# Tuning a minibinder against an Rv2179c-like exoribonuclease domain

The starting design is a helical minibinder of 80 residues with no confidently predicted position on its target, a 3'-5' exoribonuclease Rv2179c-like domain-containing protein.

Target sequence: MERRDVTIDIETWGTPENSGYNIIIPNYALVVVPEEPRTYDLEWMYVQMPIQPQINKGLSLDADALSFWHDMCAKEYSRAYEEMKKSLTLNTCEIRTRNYAPTASKGDSPMKVNDPTTMVEFFISNYSRNTGKLWGNGCNFDCSILQENHRVMYNNGKMWRYDAPQNARSLKDLLSDEERAEMDSIVQDYLGRFETTVRVECGLTNLQLHHPLYDAAREALQVSYCRMKKKG

Starting binder: MREEILEDLMELMEEVALEVSEEFIEEMKEDLKEAFEENPEAKSFIDIIDLFLKVLQRHGARLKAAEFKERYDELSEKYG

Predicted complex (target, then binder):
């Protein structure tokens, strides 16, 4: 069984410098790092969280984060902004996942749960056999904020091993300029194919920069490229 | 209604639990029954799924993820 490394991307209504780690998360995604970076057949989980329950638990938001979404993202990343706002009308968490193959039919219904932590643990562990690293960009943002959020919301701050978080930025910084250019070219092509496949087959029409699934997939391909170069 | 959901979830455990003994599955089923008895306020399908997932988590159960999602969709249509 291959080592299962997963990338994570969260979206937040706060920043650590203003709110610490006690921050509202409207949505986040996890993507399995593929063995080969030239693929768009990715395993992924996309979680949307209702906003009101997070407010009720005392999680924070701040003006800088909301200004970023309203003043910049609404103009340039309007689909990601519209996707993030869907969490305002949710009553439960909604989970979409693609396991082992792109077999989901168009318009798949989400799994609705009050507490997503068990499904997140299952996705990261893939049956607890070969759990690898959890990659964030940087992990001290994505992993730490999600961990504190779910500790507050669900009394579960231990969805992964304490030594799983790794910083994808540090790995990418080891690439030469030529390797970086090659990586960027591969990622651009296959991330575009991934977006198309998810849009057509799963009905997720808002993938773009600042959509957590899109960003987590981009980083999964980047980490895959870096691992391939280190091995060979 | 709750009893029907409970029976379907116990059958689901058998179908989707990965690499566990029949004795382990029977222990999980008994814990699920206890969770149902101890949480009568959990009446909606969503609340009941949360109980089910917590039982699996408590036992460290591993799941056939694709089969679980398929069965979840069927149960959600039936009870949701």
């Amino acid at each position: 069984m291959e080592r299962r490394d997963v990338t994570i991307d969260i979206e937040t209504w706060g920043t650590p410098e203003n709110s610490g780690y006690n921050i509202i998360i409207p949505n986040y995604a996890l993507v399995v790092v593929p063995e080969e970076p030239r693929t768009y057949d990715l395993e992924w989980m996309y979680v949307q969280m209702p906003i009101q329950p997070q407010i009720n638990k005392g999680l924070s938001l701040d003006a800088d984060a909301l200004s970023f979404w309203h003043d910049m993202c609404a103009k340039e990343y309007s689909r990601a902004y519209e996707e993030m706002k869907k969490s305002l009308t949710l009553n439960t968490c909604e989970i979409r996942t693609r396991n082992y193959a792109p077999t989901a039919s168009k318009g798949d219904s989400p799994m609705k749960v009050n507490d997503p932590t068990t499904m997140v643990e299952f996705f990261i562990s893939n049956y607890s056999r070969n759990t690898g690293k959890l990659w964030g960009n940087g992990c001290n943002f994505d992993c730490s904020i999600l961990q504190e959020n779910h500790r507050v919301m669900y009394n579960n701050g231990k969805m992964w091993r304490y030594d799983a978080p790794q910083n994808a930025r540090s790995l990418k910084d080891l690439l030469s300029d030529e390797e970086r250019a090659e990586m960027d070219s591969i990622v651009q092509d296959y991330l575009g194919r991934f977006e198309t496949t998810v849009r057509v087959e799963c009905g997720l029409t808002n993938l773009q920069l600042h959509h957590p699934l899109y960003d987590a997939a981009r980083e999964a391909l980047q980490v895959s490229y870096c691992r391939m170069k280190k091995k060979g | 209604m709750r009893e029907e959901i409970l029976e379907d979830l116990m059958e689901l455990m058998e179908e989707v639990a990965l690499e566990v003994s029949e004795e382990f599955i029977e222990e999980m089923k008994e814990d699920l029954k206890e969770a149902f008895e101890e949480n009568p306020e959990a009446k909606s399908f969503i609340d009941i799924i949360d109980l089910f997932l917590k039982v699996l988590q408590r036992h460290g159960a591993r799941l056939k993820a694709a089969e679980f999602k398929e069965r979840y969709d069927e149960l959600s249509e039936k009870y949701g």

Every structure and outcome here comes from computation, with no affinity ever measured. Each step mutates the template, the best binder so far, and is compared with it.

## Helix 3 and the helices around it

Q: Does I46V, in helix 3 of this unplaced binder, favour or disfavour predicted complex formation?

A: It favours it, and becomes the template. The binder now has a confident pose, with V46 against target strand residues K112 and V113. Valine is one carbon smaller and may fit that strand more easily.

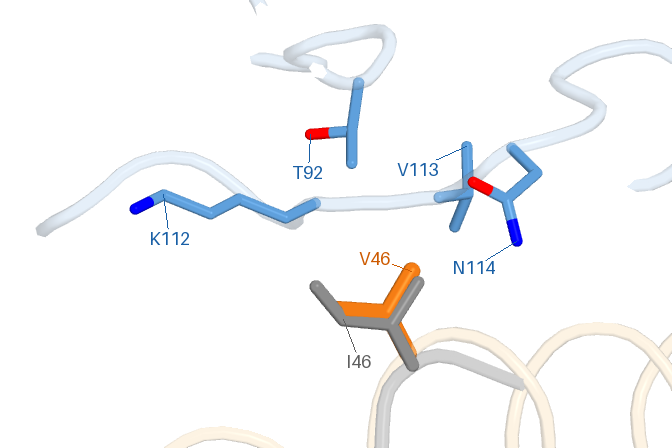
I46V beside target T92, K112, V113 and N114, with the old side chain gray, the new one orange and target residues blue. Each close-up shows one of several predicted models, with close polar atoms joined by dashes; the text follows the consensus of the predictions, so the two can differ.

Q: F24, in helix 2, makes no steady target contact. Does F24L hurt predicted binding?

A: No, it is essentially unchanged, and the template stays. Leucine makes no steady contact either, so either hydrophobic side chain seems to serve.

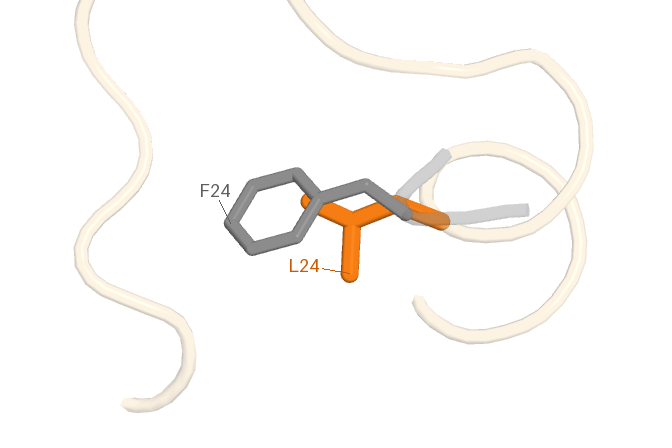
F24L, with no target residue close enough to draw.

Q: F24 and helix 3's I48 lack steady contacts, while A65 in helix 4 rests on target Y127. Which way does F24L/I48A/A65M move predicted binding?

A: Upward, and all three mutations enter the template. L24 and A48 stay off the interface, M65 packs against target M119, and binder K69 gains a hydrogen bond to the backbone of target S109. Methionine's longer nonpolar reach plausibly helps, but its share cannot be separated from the others'.

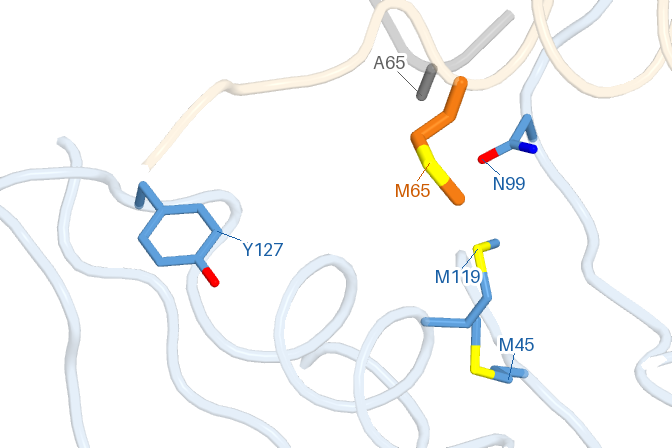
A65M with target M45, N99, M119 and Y127.

## The face formed by helices 3 and 4

Q: Y72, in helix 4, lies against target M111 and hydrogen-bonds to the backbone of target K112. Is the modelled complex favoured or disfavoured by Y72L?

A: Strongly disfavoured, so tyrosine stays. Leucine still meets M111 but has no hydroxyl for the hydrogen bond, and binder K54 loses its salt bridge to target D115. Hydrophobic contact alone appears insufficient here.

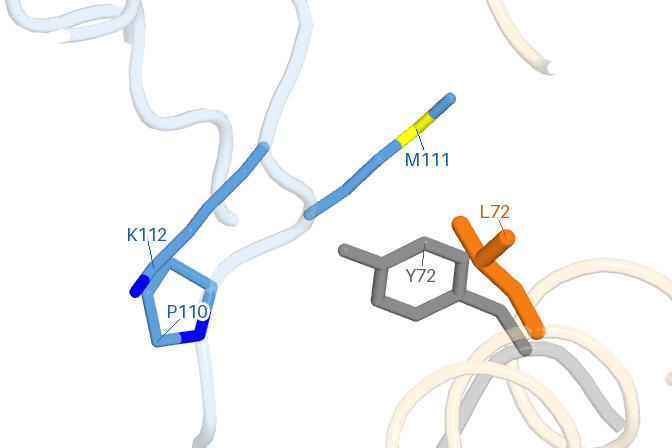
Y72L with target P110, M111 and K112.

Q: In helix 3, D47 hydrogen-bonds to target N114 and I49 grazes target V113; in helix 4, D73 grazes target S109. Does D47T/I49T/D73G hurt predicted binding?

A: Yes, badly, and it is dropped. T47 only brushes N114, T49 skims target M111 and V113, and G73 has no steady contact. Binder L53 gains M111, but Q57, M65 and K69 lose their links to target T118, M119 and S109. The missing N114 bond and a helix-loosening glycine could both contribute.

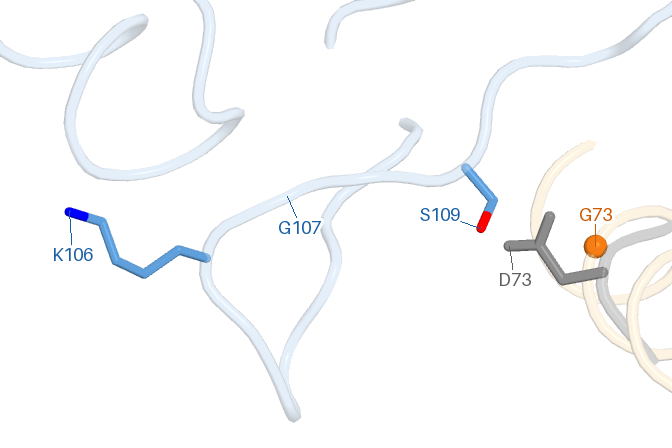
D73G with target K106, G107 and S109.

Q: Q57, in helix 3, hydrogen-bonds to target T118 and E121 and leans on T118. In which direction does Q57S shift expected binding?

A: Neither direction, so the template keeps glutamine. The short serine only grazes target T118, E121 and F122, and binder R62 leaves target Y127. These hydrogen bonds seem dispensable, perhaps because water can replace them.

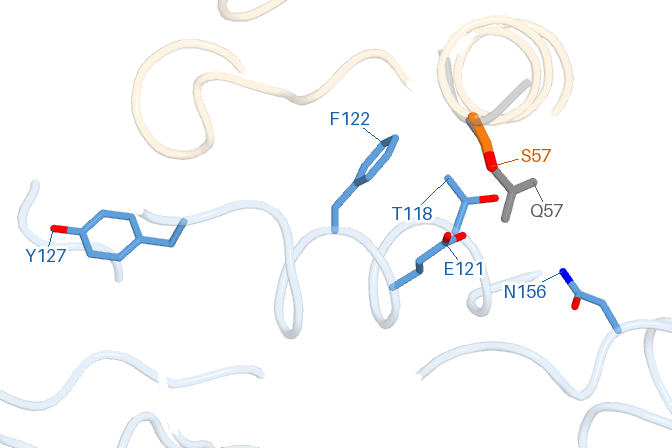
Q57S with target T118, E121, F122, Y127 and N156.

Q: D50, in helix 3, sits against target loop residue N114, hydrogen-bonding to both its backbone and side chain. Does D50H favour predicted complex formation?

A: No, it greatly disfavours it and is discarded. No confident pose remains. A bulky, mostly neutral ring probably cannot reproduce the bonds of a compact carboxylate.

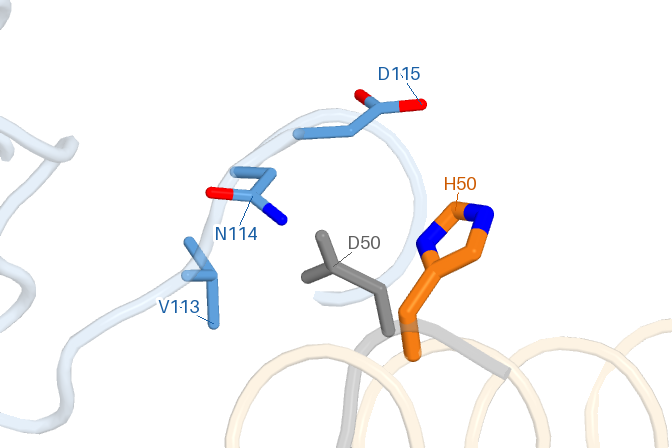
D50H with target V113, N114 and D115.

Q: K54 in helix 3 forms a salt bridge with target D115. In helix 4, F68 contacts target M111 and M119, and K69 bonds to the backbone of target S109. Does K54R/F68Y/K69A hurt modelled binding?

A: Yes, and the template stands. R54 keeps the bridge and Y68 keeps both methionines. A69 touches M111 but gives up the hydrogen bond, and binder R62 loses target Y127. The lost bond or a hydroxyl near nonpolar methionines might explain the decline.

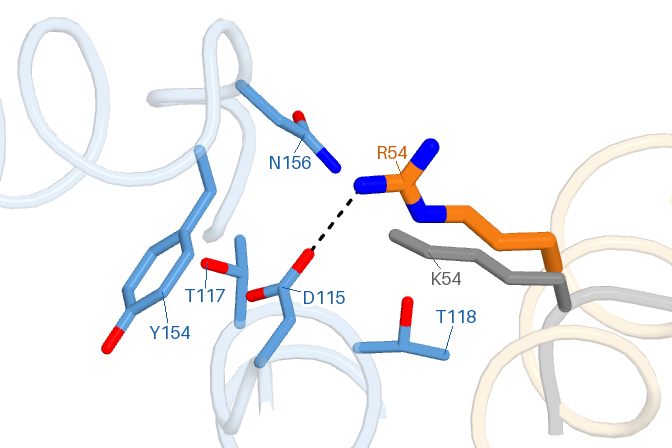
K54R with target D115, T117, T118, Y154 and N156.

## The connecting loop and its flanking helices

Q: In the binder's loop, A61 brushes target F122 and Y127, while L63 packs on F122 and bonds through its backbone to target N126. Nearby F68 covers target M111 and M119. Which way does predicted binding go with A61W/L63Y/F68D?

A: Sharply downward, so none is kept. The binder loses its confident pose. Two larger rings may crowd the loop, and a charge facing two methionines is probably costly.

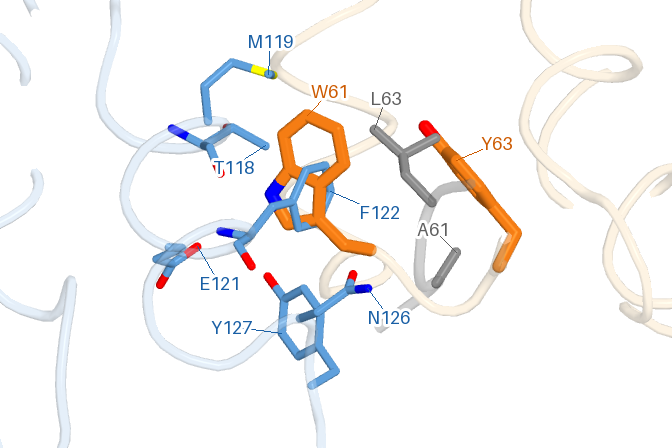
A61W and L63Y laid onto the template's pose, with target T118, M119, E121, F122, N126 and Y127.

Q: Back at D50 and its hydrogen bonds to target N114, is the computed complex favoured or disfavoured by D50E?

A: Strongly disfavoured, and aspartate stays. E50 keeps the N114 bonds, adds one to the backbone of target D115 and contacts target V113, while binder L53 gains target F122. Yet binder K54 loses its bridge to D115. Together with D50H, this suggests that aspartate's short reach matters, and that extra contacts need not mean a better fit.

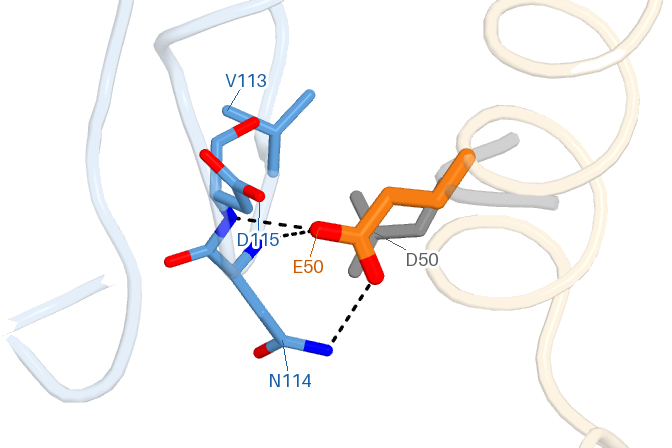
D50E with target V113, N114 and D115.

Q: L53, in helix 3, rests on target T118 and M119, and loop residue R62 on target N126 and Y127. Does L53H/R62M hurt expected binding?

A: Yes, so both are left behind. H53 has the same partners, while M62 retains only N126. Since losing the Y127 contact is tolerated with Q57S, a polar ring against M119 is a reasonable suspect, though neither mutation is tested alone.

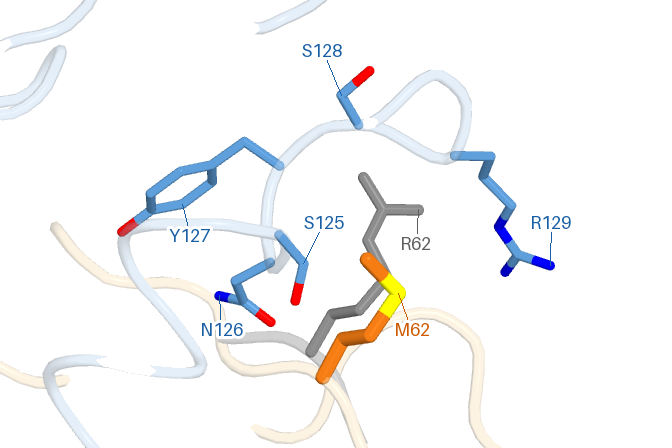
R62M with target S125, N126, Y127, S128 and R129.

Q: I49 skims target V113, K54 pairs with target D115, and R62 lies along target N126 and Y127. Where does I49E/K54H/R62E take predicted binding?

A: Far downward, and the template is unchanged. No pose is confident. Removing two positive charges and adding two negative ones may repel target acids such as D115 and E121.

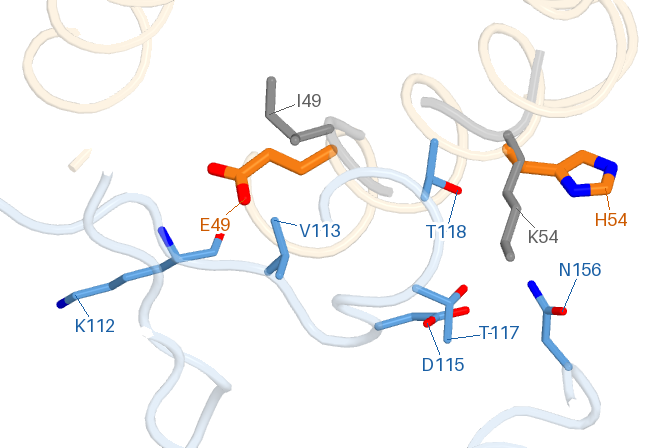
K54H and I49E laid onto the template's pose, with target K112, V113, D115, T117, T118 and N156.

## The rim and beyond

Q: D47 hydrogen-bonds to target N114; in helix 4, E70 touches target T103 and D73 grazes target S109. Does D47Q/E70K/D73R favour or disfavour the modelled complex?

A: It disfavours it and is set aside. R73 gains a hydrogen bond to target S105 and a salt bridge to target D108; binder E19 pairs with target R129, and M65 reaches target Y127. But Q47 only brushes N114, K70 has no steady contact, and K69 trades the backbone of target S109 for that of T97. As with D47T/I49T/D73G, the N114 and S109 bonds both disappear, and the new contacts apparently do not compensate.

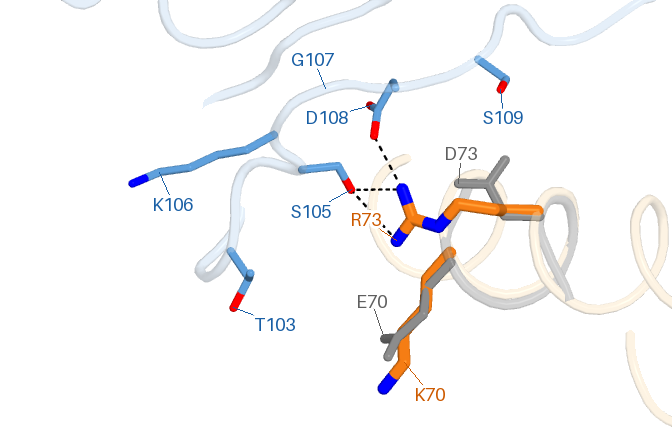
D73R and E70K with target T103, S105, K106, G107, D108 and S109.

Q: Binder loop residues E19 and K43 have no steady target contact. Does E19D/K43E hurt predicted binding?

A: No, it helps, and both join the template. Neither new residue makes steady contact. Binder L53 gains target F122 and K69 gains target M111, while Q57 loses its bond to target T118 and R62 leaves target Y127. The effect seems indirect, and the contacts do not clearly explain it.

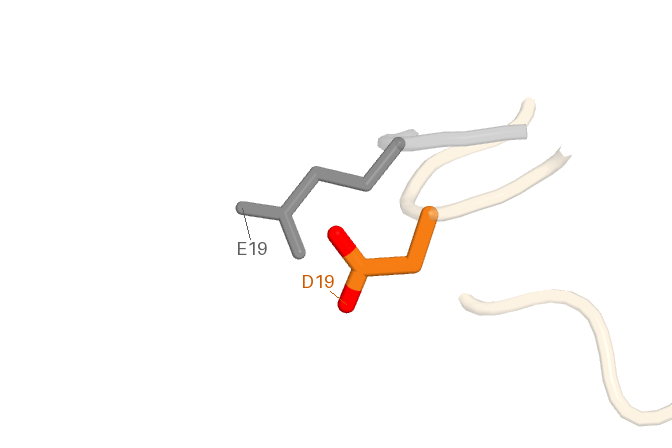
E19D, with no target residue close enough to draw.

Q: I5, in helix 1, also lacks steady target contact. In which direction does I5F move computed binding?

A: Upward, making this the template. F5 stays off the interface, but binder K54 now packs against target D115 as well as pairing with it. The larger ring may adjust the binder's own packing, though the contacts cannot establish that.

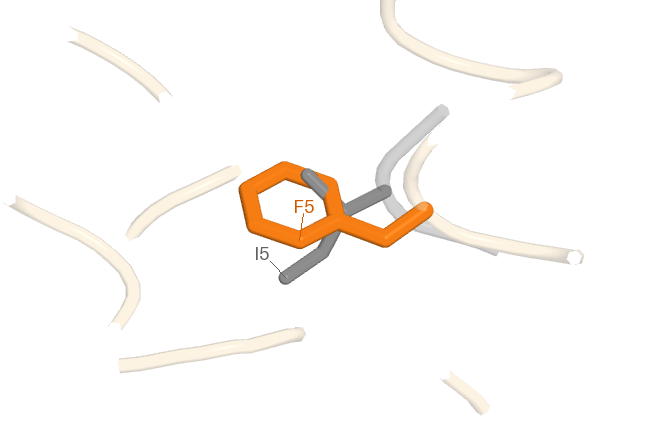
I5F, with no target residue close enough to draw.

## What the target wants

The best design carries I5F/E19D/F24L/K43E/I46V/I48A/A65M. It has a confident modelled interface and is predicted to bind far better than the start.

Final binder: MREEFLEDLMELMEEVALDVSEELIEEMKEDLKEAFEENPEAESFVDAIDLFLKVLQRHGARLKMAEFKERYDELSEKYG

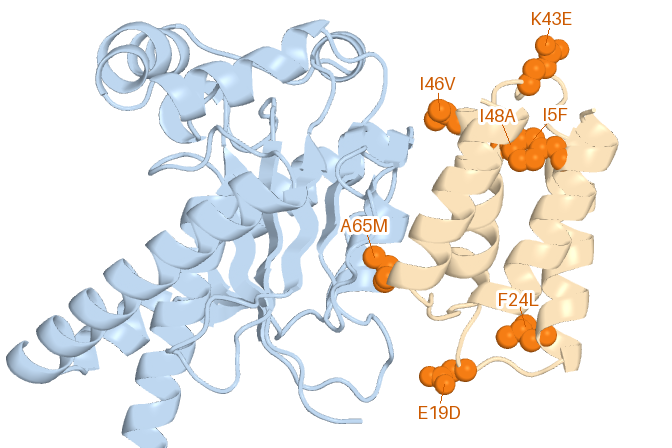
The final complex, with the target pale blue, the binder pale orange and side chains that differ from the start as orange spheres.

The predictions favour a hydrophobic face from helices 3 and 4 and their connecting loop. Binder L53, L56, L63, M65 and F68 together cover target M111, M119 and F122, while the small V46 fits against target K112 and V113.

They also favour precisely placed polar groups. The clearest cases are the binder's short aspartate at 50, for target N114, and tyrosine at 72, for M111 and the K112 backbone. Evidence from combined mutations supports keeping binder D47 for target N114, a positive residue at 54 for D115, and K69 for the S109 backbone. Position 57 tolerates serine, and positions outside the interface can still matter.

The predictions argue against enlarging position 50 or replacing Y72 with leucine. Less certainly, they discourage polar or charged groups facing the target's methionines, bulky rings in the connecting loop, and extra negative charge on the binding face.